Fitting a nanobody to a cyanobacterial phycobilisome protein

This site poses a problem of mixed chemistry: acidic, basic and nonpolar side chains sit close together on helices and a neighbouring loop, and covering a charge without giving it a partner costs energy. The target is a phycobilisome protein from Cyanobacteriota, and the binder is a nanobody. All structures and effects here are model predictions, with no experiment behind them.

Target: MLQDARTIRYYQRITDTLVDYWHKGYRSDELRLYLEGYITSLRHSGAIESYLINQLEQESLRFLYDTSNFVVAQPEVETDYY

Starting nanobody: QVQLQESGGGLVQPGGSLRLSCAASGFTFSLAWMSWVRQAPGKGLEVVSDINHKGDIIYYADSVRGRFTISRDNAKNTLYLQMNSLKPEDTAVYYCAKLRYTVTDYEILYRGPGTQVTVSS

Backbone model:
């Protein structure tokens, strides 16, 4: 669970970008590469402590691999018309 | 066309409570981070709180932490702010907003017309 204010801001920007790219047609491989590049940049810059970067990475990966974060669940629809 | 409409503001005494609501339409509310932003008289804008699309990651400004609670109902496309233990310094116009954060700041992509909250004896 993210609680650090700076880390929440990074998470918000990451997840907004992942959703935007998904709607542009990018999928798991491209989105994962974006996330890895972002996290690597944070590690190199030292912008926040490593344990916070680890939490950010973990939560961002959880977001990426949950398809409900990218698609609105459809109401139940009768699809078996006779 | 995006529409955000706040309601629930008013005049309240210090220590009182108000619950703000924001009706949203014209975008995919259930996939968006949403925010409450306020502007006190003669002051700049302040982000009061942000909530992610599932409601499980939440930010509060230090000035409201422990007193305000943000929530959302994605089935009703509605954002809420429960404001308890209100103080005169909470007096402001409160805006429901969708933000985009940059490295150092944010920009407001959409916001409503706002609702006035006045805390005064």
């Amino acid at each position: 669970m993210l609680q650090d204010a700076r880390t929440i801001r990074y998470y918000q920007r990451i997840t907004d970008t992942l959703v935007d790219y998904w709607h542009k047609g990018y999928r798991s491989d491209e989105l994962r590469l974006y996330l890895e590049g972002y996290i690597t940049s944070l590690r190199h810059s030292g912008a926040i402590e490593s344990y916070l970067i680890n939490q950010l990475e973990q939560e961002s990966l959880r977001f990426l691999y949950d398809t409900s974060n990218f698609v609105v669940a459809q109401p139940e629809v009768e699809t078996d018309y006779y | 066309q995006v529409q955000l409409q706040e309601s629930g503001g008013g005049l309240v005494q210090p220590g009182g409570s108000l619950r703000l609501s924001c009706a949203a339409s014209g975008f995919t509310f259930s996939l968006a981070w949403m925010s409450w932003v306020r502007q006190a008289p003669g002051k700049g804008l302040e982000v009061v709180s942000d909530i992610n699309h599932k409601g499980d990651i939440i930010y509060y400004a230090d000035s409201v932490r422990g007193r305000f609670t943000i929530s959302r109902d994605n089935a009703k496309n509605t954002l809420y702010l429960q404001m308890n233990s209100l103080k005169p310094e909470d007096t402001a116009v409160y805006y429901c907003a969708k933000l985009r954060y940059t490295v150092t700041d944010y920009e407001i992509l959409y916001r409503g017309p706002g609702t006035q909250v006045t805390v005064s004896s």

Numbering runs sequentially along each chain, without an antibody scheme. Substituted residues belong to the binder, and the partners they touch belong to the target. Each mutant is built on and compared with the parent, meaning the best design so far.

1. Ser30→Thr + Ala32→Lys + Thr102→Glu. In CDR1, Ser30 grazes Val72 and Ala32 has no steady partner, while Thr102 in CDR3 makes a backbone hydrogen bond with Arg13. The combination is predicted to strengthen binding and becomes the parent. Lys32 lies against Asp16 and Val19 and forms a salt bridge with Asp20, and Glu102 pairs with Arg13. These matched charges probably outweigh a lost bridge between binder Asp50 and target Arg9.

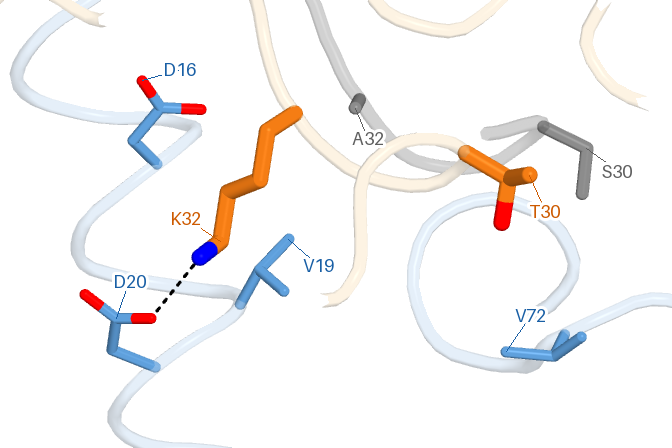
Ala32→Lys and Ser30→Thr, with old side chains gray, new ones orange, and target Asp16, Val19, Asp20 and Val72 blue. These views use one predicted model apiece and draw its polar contacts as dashes; the text goes by what most predictions agree on, which may be fewer bonds.

2. His53→Gln + Val103→Gly. His53 in CDR2 contacts Phe63 and hydrogen-bonds to Asn69; Val103 in CDR3 has a backbone hydrogen bond with Tyr10. The modelled interaction gets much stronger, and both substitutions carry forward. Gln53 keeps the Asn69 bond, Gly103 only brushes Arg9 and Tyr10, and binder Lys54 loses its hydrogen bonds. The contacts do not explain the gain.

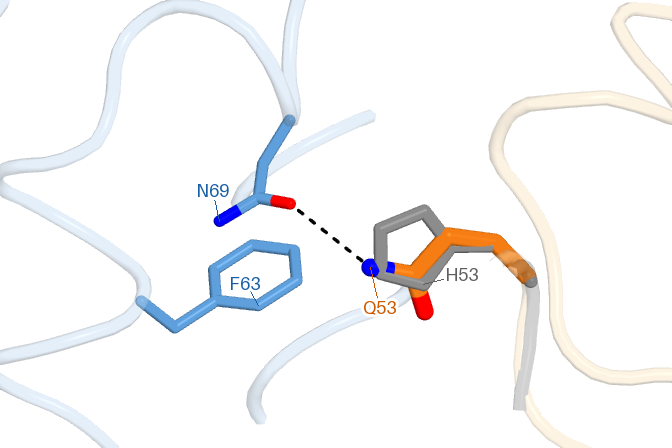
His53→Gln beside target Phe63 and Asn69.

3. Leu31→Gly + Lys54→Arg + Glu102→Thr + Asp105→Gly. Leu31 in CDR1 nestles among Val19, Phe70, Val71 and Val72. Lys54 pairs with Asp66 and Glu102 with Arg13, while Asp105 has no steady contact. This mutant is expected to be a far weaker binder, and it cannot be placed reliably. Removing both a nonpolar anchor and a charge pair is a plausible cause.

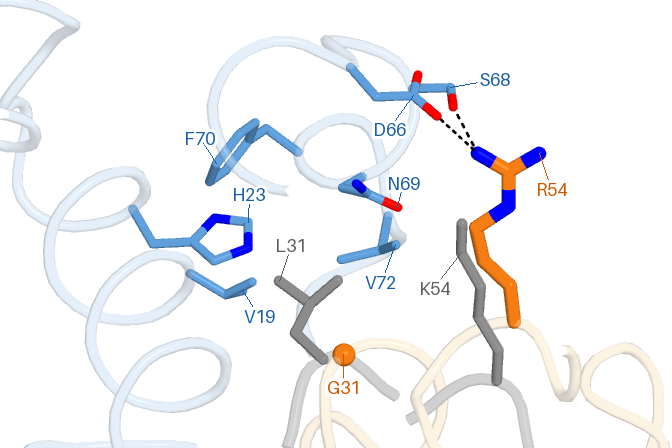
Leu31→Gly and Lys54→Arg near target Val19, Asp66, Phe70 and Val72.

4. Lys32→Tyr + Ile57→Lys + Lys98→Thr + Tyr101→Gln. Lys32 and Lys98 pair with Asp20 and Asp16 respectively, Ile57 touches Tyr11, and Tyr101 lies along Arg9 and Gln12. Predicted binding weakens sharply, with no trustworthy bound arrangement. The target's aspartates lose their lysine partners, which may contribute.

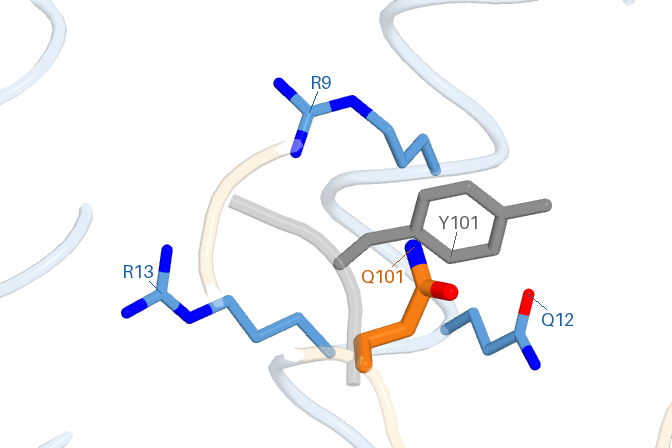
Tyr101→Gln with target Arg9, Gln12 and Arg13.

5. Thr30→Ser + Leu31→Lys + Gln53→His + Gly103→Val. Leu31 occupies the nonpolar patch and Gln53 bonds to Asn69, while the other two touch the target only lightly. The result is far inferior by the score, and its placement is too uncertain to read contacts. Both putting a charge at the patch and undoing mutant 2 could be costly.

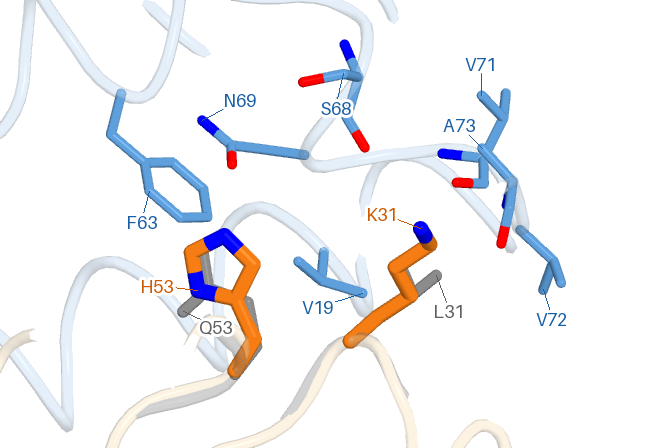
Leu31→Lys and Gln53→His, laid onto the parent's pose, near target Val19, Phe63, Asn69 and Val71.

6. Thr30→Ser + Asn52→Ser + Ile57→Val + Thr104→Asp. Thr30 skims Val72, Asn52 has no steady partner, Ile57 in CDR2 rests on Tyr11, and Thr104 in CDR3 just reaches Arg9. A stronger binder is expected, so this becomes the parent. Asp104 bridges to Arg6 and Arg9, and Val57 contacts both Ile8 and Tyr11. Binder Gln53 trades Asn69 for Thr15 and Phe63. An acid between two arginines is an appealing explanation, though its effect is not isolated.

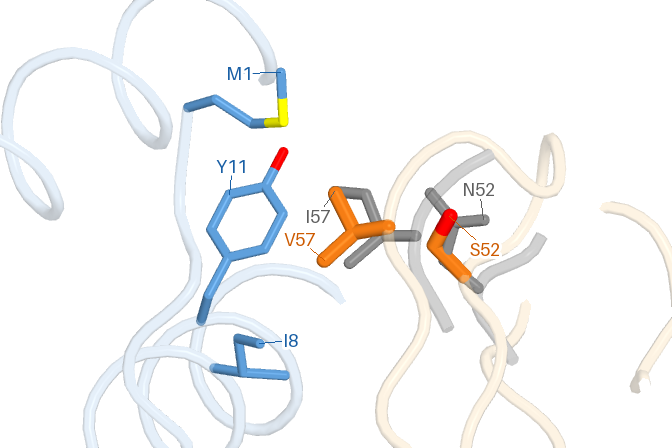
Ile57→Val and Asn52→Ser with target Met1, Ile8 and Tyr11.

7. Asp50→Gly + Arg100→Ser. Asp50 in CDR2 grazes Gln12, and Arg100 in CDR3 lies against Arg13 despite their like charges. The pair is predicted to weaken binding. Ser100 hydrogen-bonds to Arg13, and Gly50 has no steady contact. The arginine's packing may be worth its repulsion, or glycine may loosen CDR2.

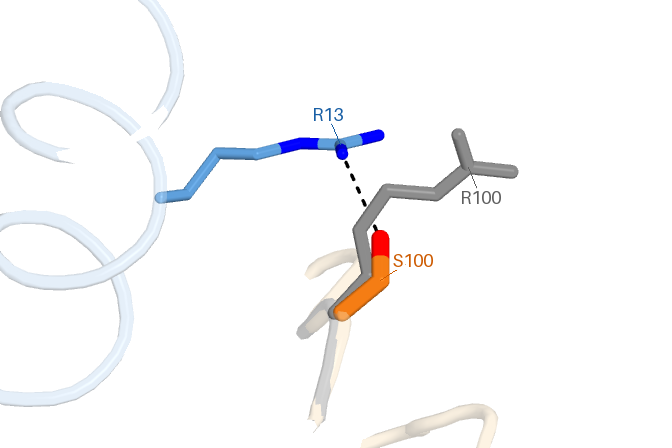
Arg100→Ser next to target Arg13.

8. Leu31→Lys + Gln53→His. Leu31 sits in the nonpolar patch, while Gln53 bonds to Thr15 and touches Phe63. The modelled interaction gets weaker. Lys31 turns to the backbone of Ser68 and Val71, and His53 bonds to Asn69 instead of Thr15. These polar contacts apparently fail to repay what is lost.

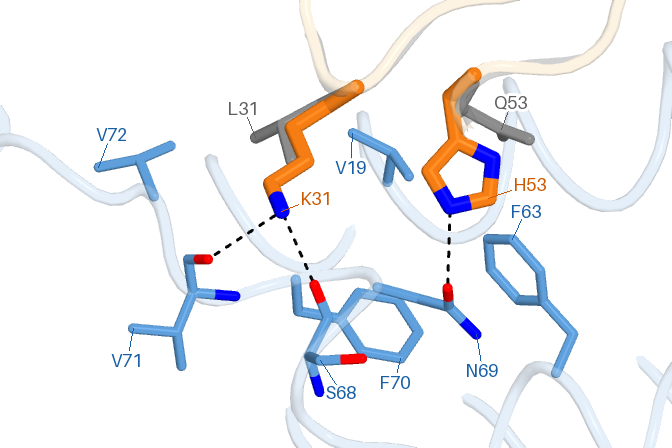
Leu31→Lys and Gln53→His among target Val19, Phe63, Ser68, Asn69 and Val71.

9. Leu31→Asn + Trp33→Gln + Gly103→Gln. Leu31 holds its patch and Gly103 brushes Arg9 and Tyr10. Trp33 in CDR1 spans Ile8, Tyr11, Gln12 and Asp16 and bonds to Thr15. By the score, this mutant is greatly inferior. The nanobody shifts, Asn31 bonds to His23, Gln33 keeps Gln12 and Thr15, and binder Lys32 loses its Asp20 bridge. Reduced nonpolar packing may allow the slip.

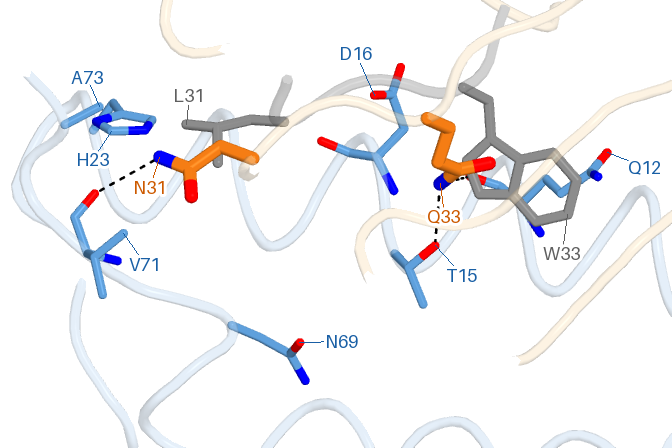
Leu31→Asn and Trp33→Gln with target Gln12, Thr15, His23 and Val71.

10. Val57→Ile + Gly103→Val. Val57 rests against Ile8 and Tyr11, and Gly103 lightly touches Arg9 and Tyr10. Predicted binding weakens. Ile57 keeps the same partners, but binder Asp104 loses its bridges to Arg6 and Arg9. Perhaps a branched neighbour restricts the loop shape that presents the aspartate.

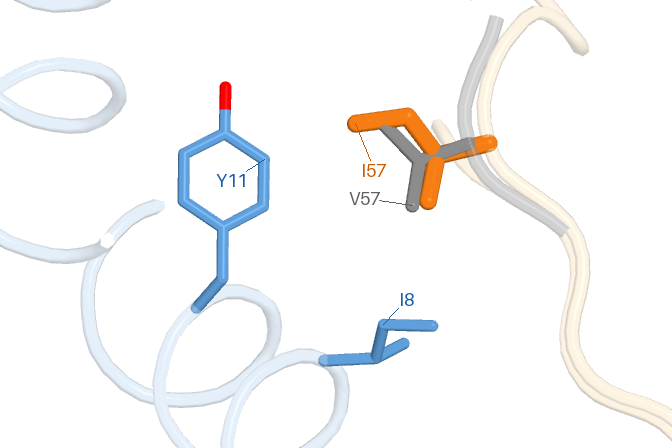
Val57→Ile against target Ile8 and Tyr11.

11. Trp33→His + Arg100→Asp + Glu102→Phe + Asp104→Glu. Trp33 covers the helix from Ile8 to Asp16, Arg100 and Glu102 meet Arg13, and Asp104 pairs with Arg6 and Arg9. The modelled interaction becomes much weaker. Asp100 gains a bridge to Arg13, but Phe102 finds no partner, Glu104 merely leans on Arg6, and His33 misses Ile8 and Tyr11. The position and reach of an acid seem to matter as well as its charge.

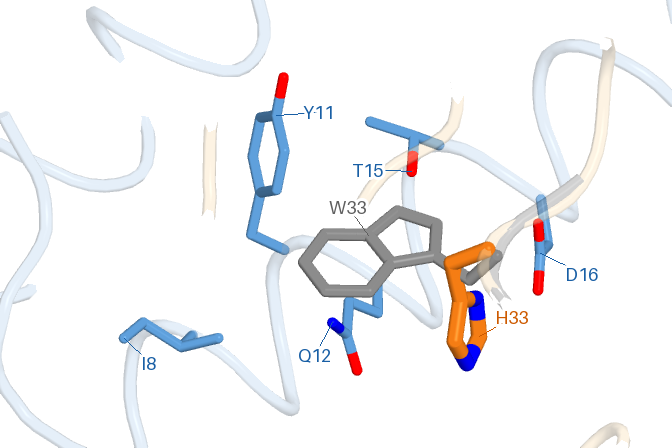
Trp33→His with target Ile8, Tyr11, Gln12, Thr15 and Asp16.

12. Arg100→Glu + Gly103→Gln. Arg100 lies against Arg13, and Gly103 skims Arg9 and Tyr10. A much weaker binder is expected. Neither new side chain holds a contact, and the nanobody moves, pulling its Leu31 off target Phe70 and Val71. The charge reversal yields no bridge to Arg13, and disturbing CDR3 appears to affect the whole interface.

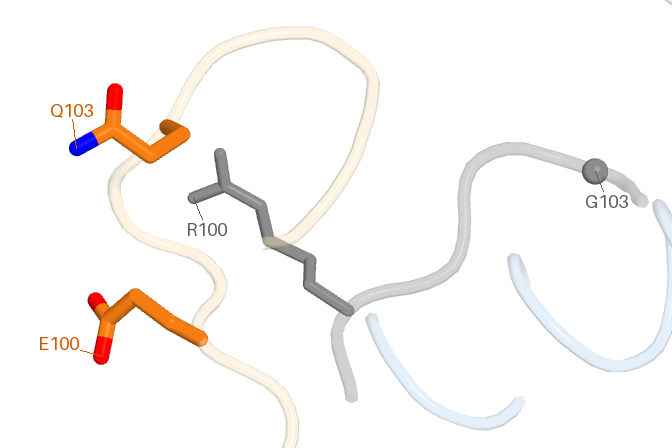
Gly103→Gln and Arg100→Glu, with the parent laid onto the mutant's pose and no target residue near enough to draw.

13. Trp33→Thr + Tyr59→Leu. Trp33 makes its broad helix contact, while Tyr59 in CDR2 touches Ala5 and bonds to Arg9. Predicted binding is essentially unchanged, and the parent stays. Thr33 keeps Gln12 and Asp16, and Leu59 covers Ala5, Ile8 and Arg9. Leucine may make up for some of the missing ring's packing.

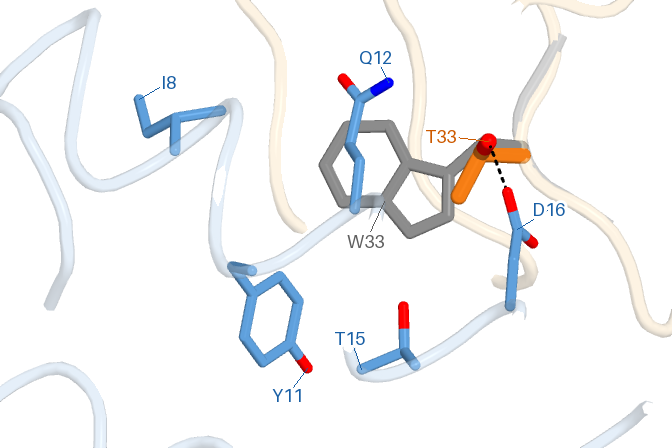
Trp33→Thr with target Ile8, Tyr11, Gln12, Thr15 and Asp16.

14. Ser30→Lys + Trp33→Val + Gln53→Asn + Gly103→Gln. Ser30 and Gly103 make only glancing contacts, whereas Trp33 and Gln53 both pack against the target and bond to Thr15. The set is predicted to weaken binding severely and gives no dependable complex. Without contacts to inspect, the cause stays unclear.

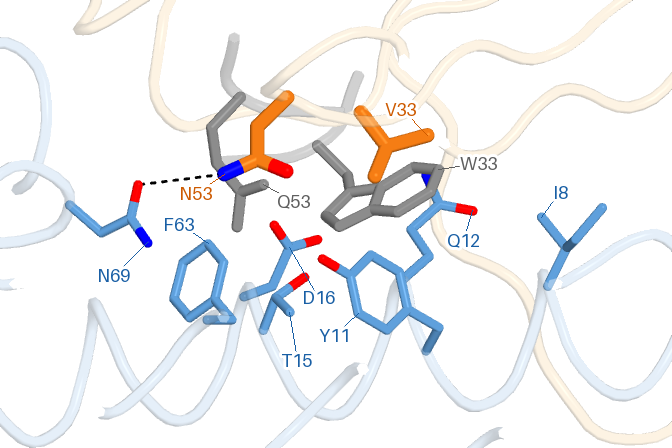
Trp33→Val and Gln53→Asn near target Tyr11, Thr15, Phe63 and Asn69.

15. Leu31→Ile + Val57→Ala. Leu31 touches Val19 and Phe70 through Val72, and Val57 touches Ile8 and Tyr11. These modest substitutions leave the mutant far inferior by the score. Ile31 contacts Val19 and His23 but leaves the rest of the patch, and Ala57 loses Ile8. Side-chain shape and size probably count, beyond simply being nonpolar.

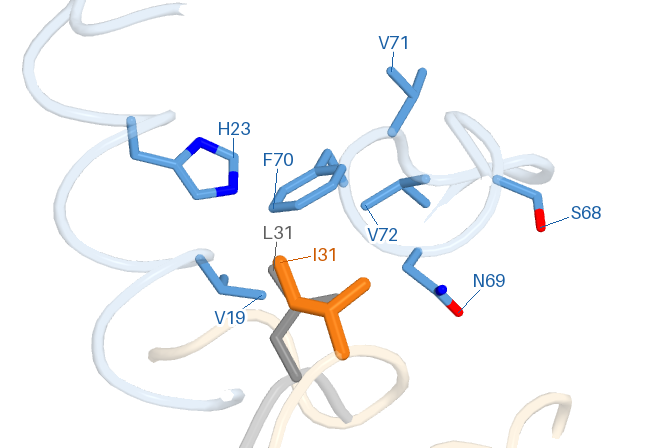
Leu31→Ile among target Val19, His23, Phe70, Val71 and Val72.

16. Leu31→Tyr + Leu99→Trp + Tyr101→Ser + Asp104→Thr. Leu31 fills its patch, Leu99 grazes Gln12 and Asp16, Tyr101 lies along Arg9 and Gln12, and Asp104 bridges Arg6 and Arg9. Modelled binding weakens greatly. The nanobody is displaced, with Tyr31 at Val19 and His23, Trp99 on Arg9, and Ser101 hardly engaged. Added bulk and the missing acid may both contribute.

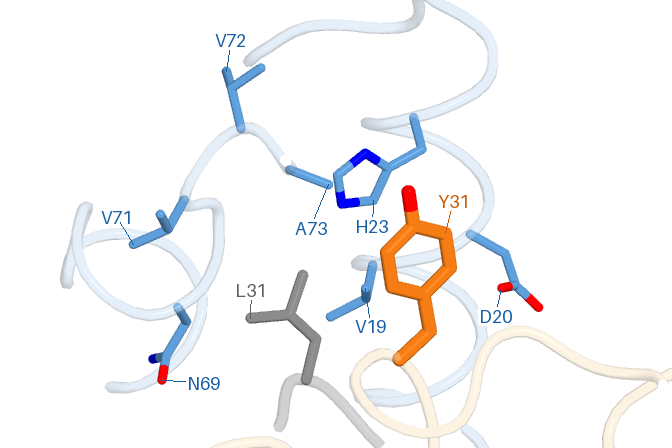
Leu31→Tyr with target Val19, His23, Val71 and Val72.

17. Leu31→Asn + Val57→Ile. Leu31 contacts Val19 and Phe70 through Val72, while Val57 meets Ile8 and Tyr11. This is expected to be a weaker binder. Ile57 retains both partners, and Asn31 bonds to His23 but gives up Phe70 and Val72. An amide seems a poor match for this nonpolar surface.

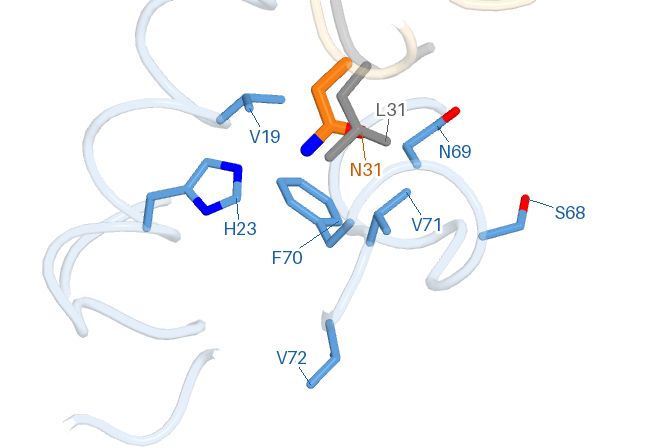
Leu31→Asn near target Val19, His23, Phe70, Val71 and Val72.

18. Gln53→Leu + Leu99→His + Arg100→Asp + Gly103→Val. Gln53 engages Thr15 and Phe63, Arg100 rests on Arg13, and the other two make light contacts. The modelled interaction gets far weaker. Leu53 keeps Phe63 but cannot hydrogen-bond to Thr15, and Asp100 has no steady partner. A shift also draws binder Leu31 away from Phe70 and Val71, probably adding to the cost.

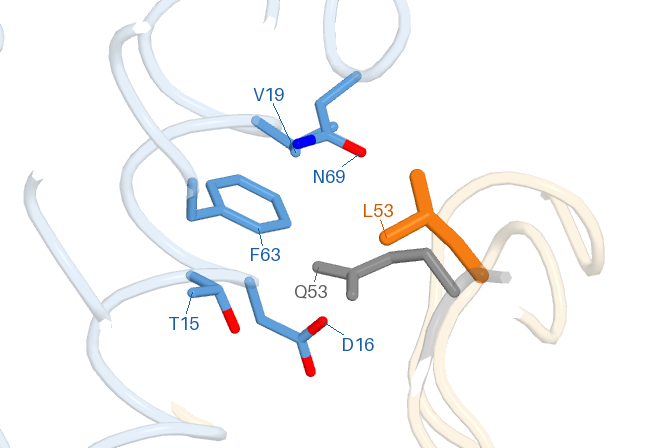
Gln53→Leu with target Thr15, Phe63 and Asn69.

The best design overall is mutant 6, which is predicted to bind far more strongly than the starting nanobody. It carries Ala32→Lys + Asn52→Ser + His53→Gln + Ile57→Val + Thr102→Glu + Val103→Gly + Thr104→Asp, with position 30 back at serine.

Final nanobody: QVQLQESGGGLVQPGGSLRLSCAASGFTFSLKWMSWVRQAPGKGLEVVSDISQKGDVIYYADSVRGRFTISRDNAKNTLYLQMNSLKPEDTAVYYCAKLRYEGDDYEILYRGPGTQVTVSS

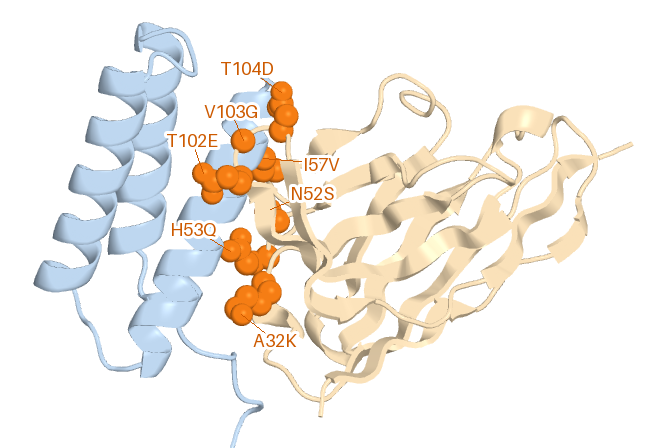
The final complex, with the target pale blue, the binder pale orange, and side chains that differ from the start as orange spheres.

What does this target want? Every mutant combines substitutions, so preferences at single positions are inferences. The predictions favor charges matched locally: binder Lys32, Lys98 and Lys54 facing target Asp20, Asp16 and Asp66, binder Glu102 facing Arg13, and binder Asp104 reaching Arg6 and Arg9. They also favor closely fitted packing, with leucine at binder position 31 against Val19 and Phe70 through Val72, valine at 57 against Ile8 and Tyr11, and tyrosine at 101 along Arg9 and Gln12. Glutamine at 53 supplies a hydrogen bond to Thr15, and glycine at 103 may give CDR3 room to position its acids. Binder Trp33 covers much of the helix, although threonine does about as well when accompanied by Leu59.

The predictions disfavor designs that replace binder Leu31, even with isoleucine, add a side chain at 103, or strip out those charge pairs. They also give no support to replacing binder Arg100 merely because it sits beside a target arginine.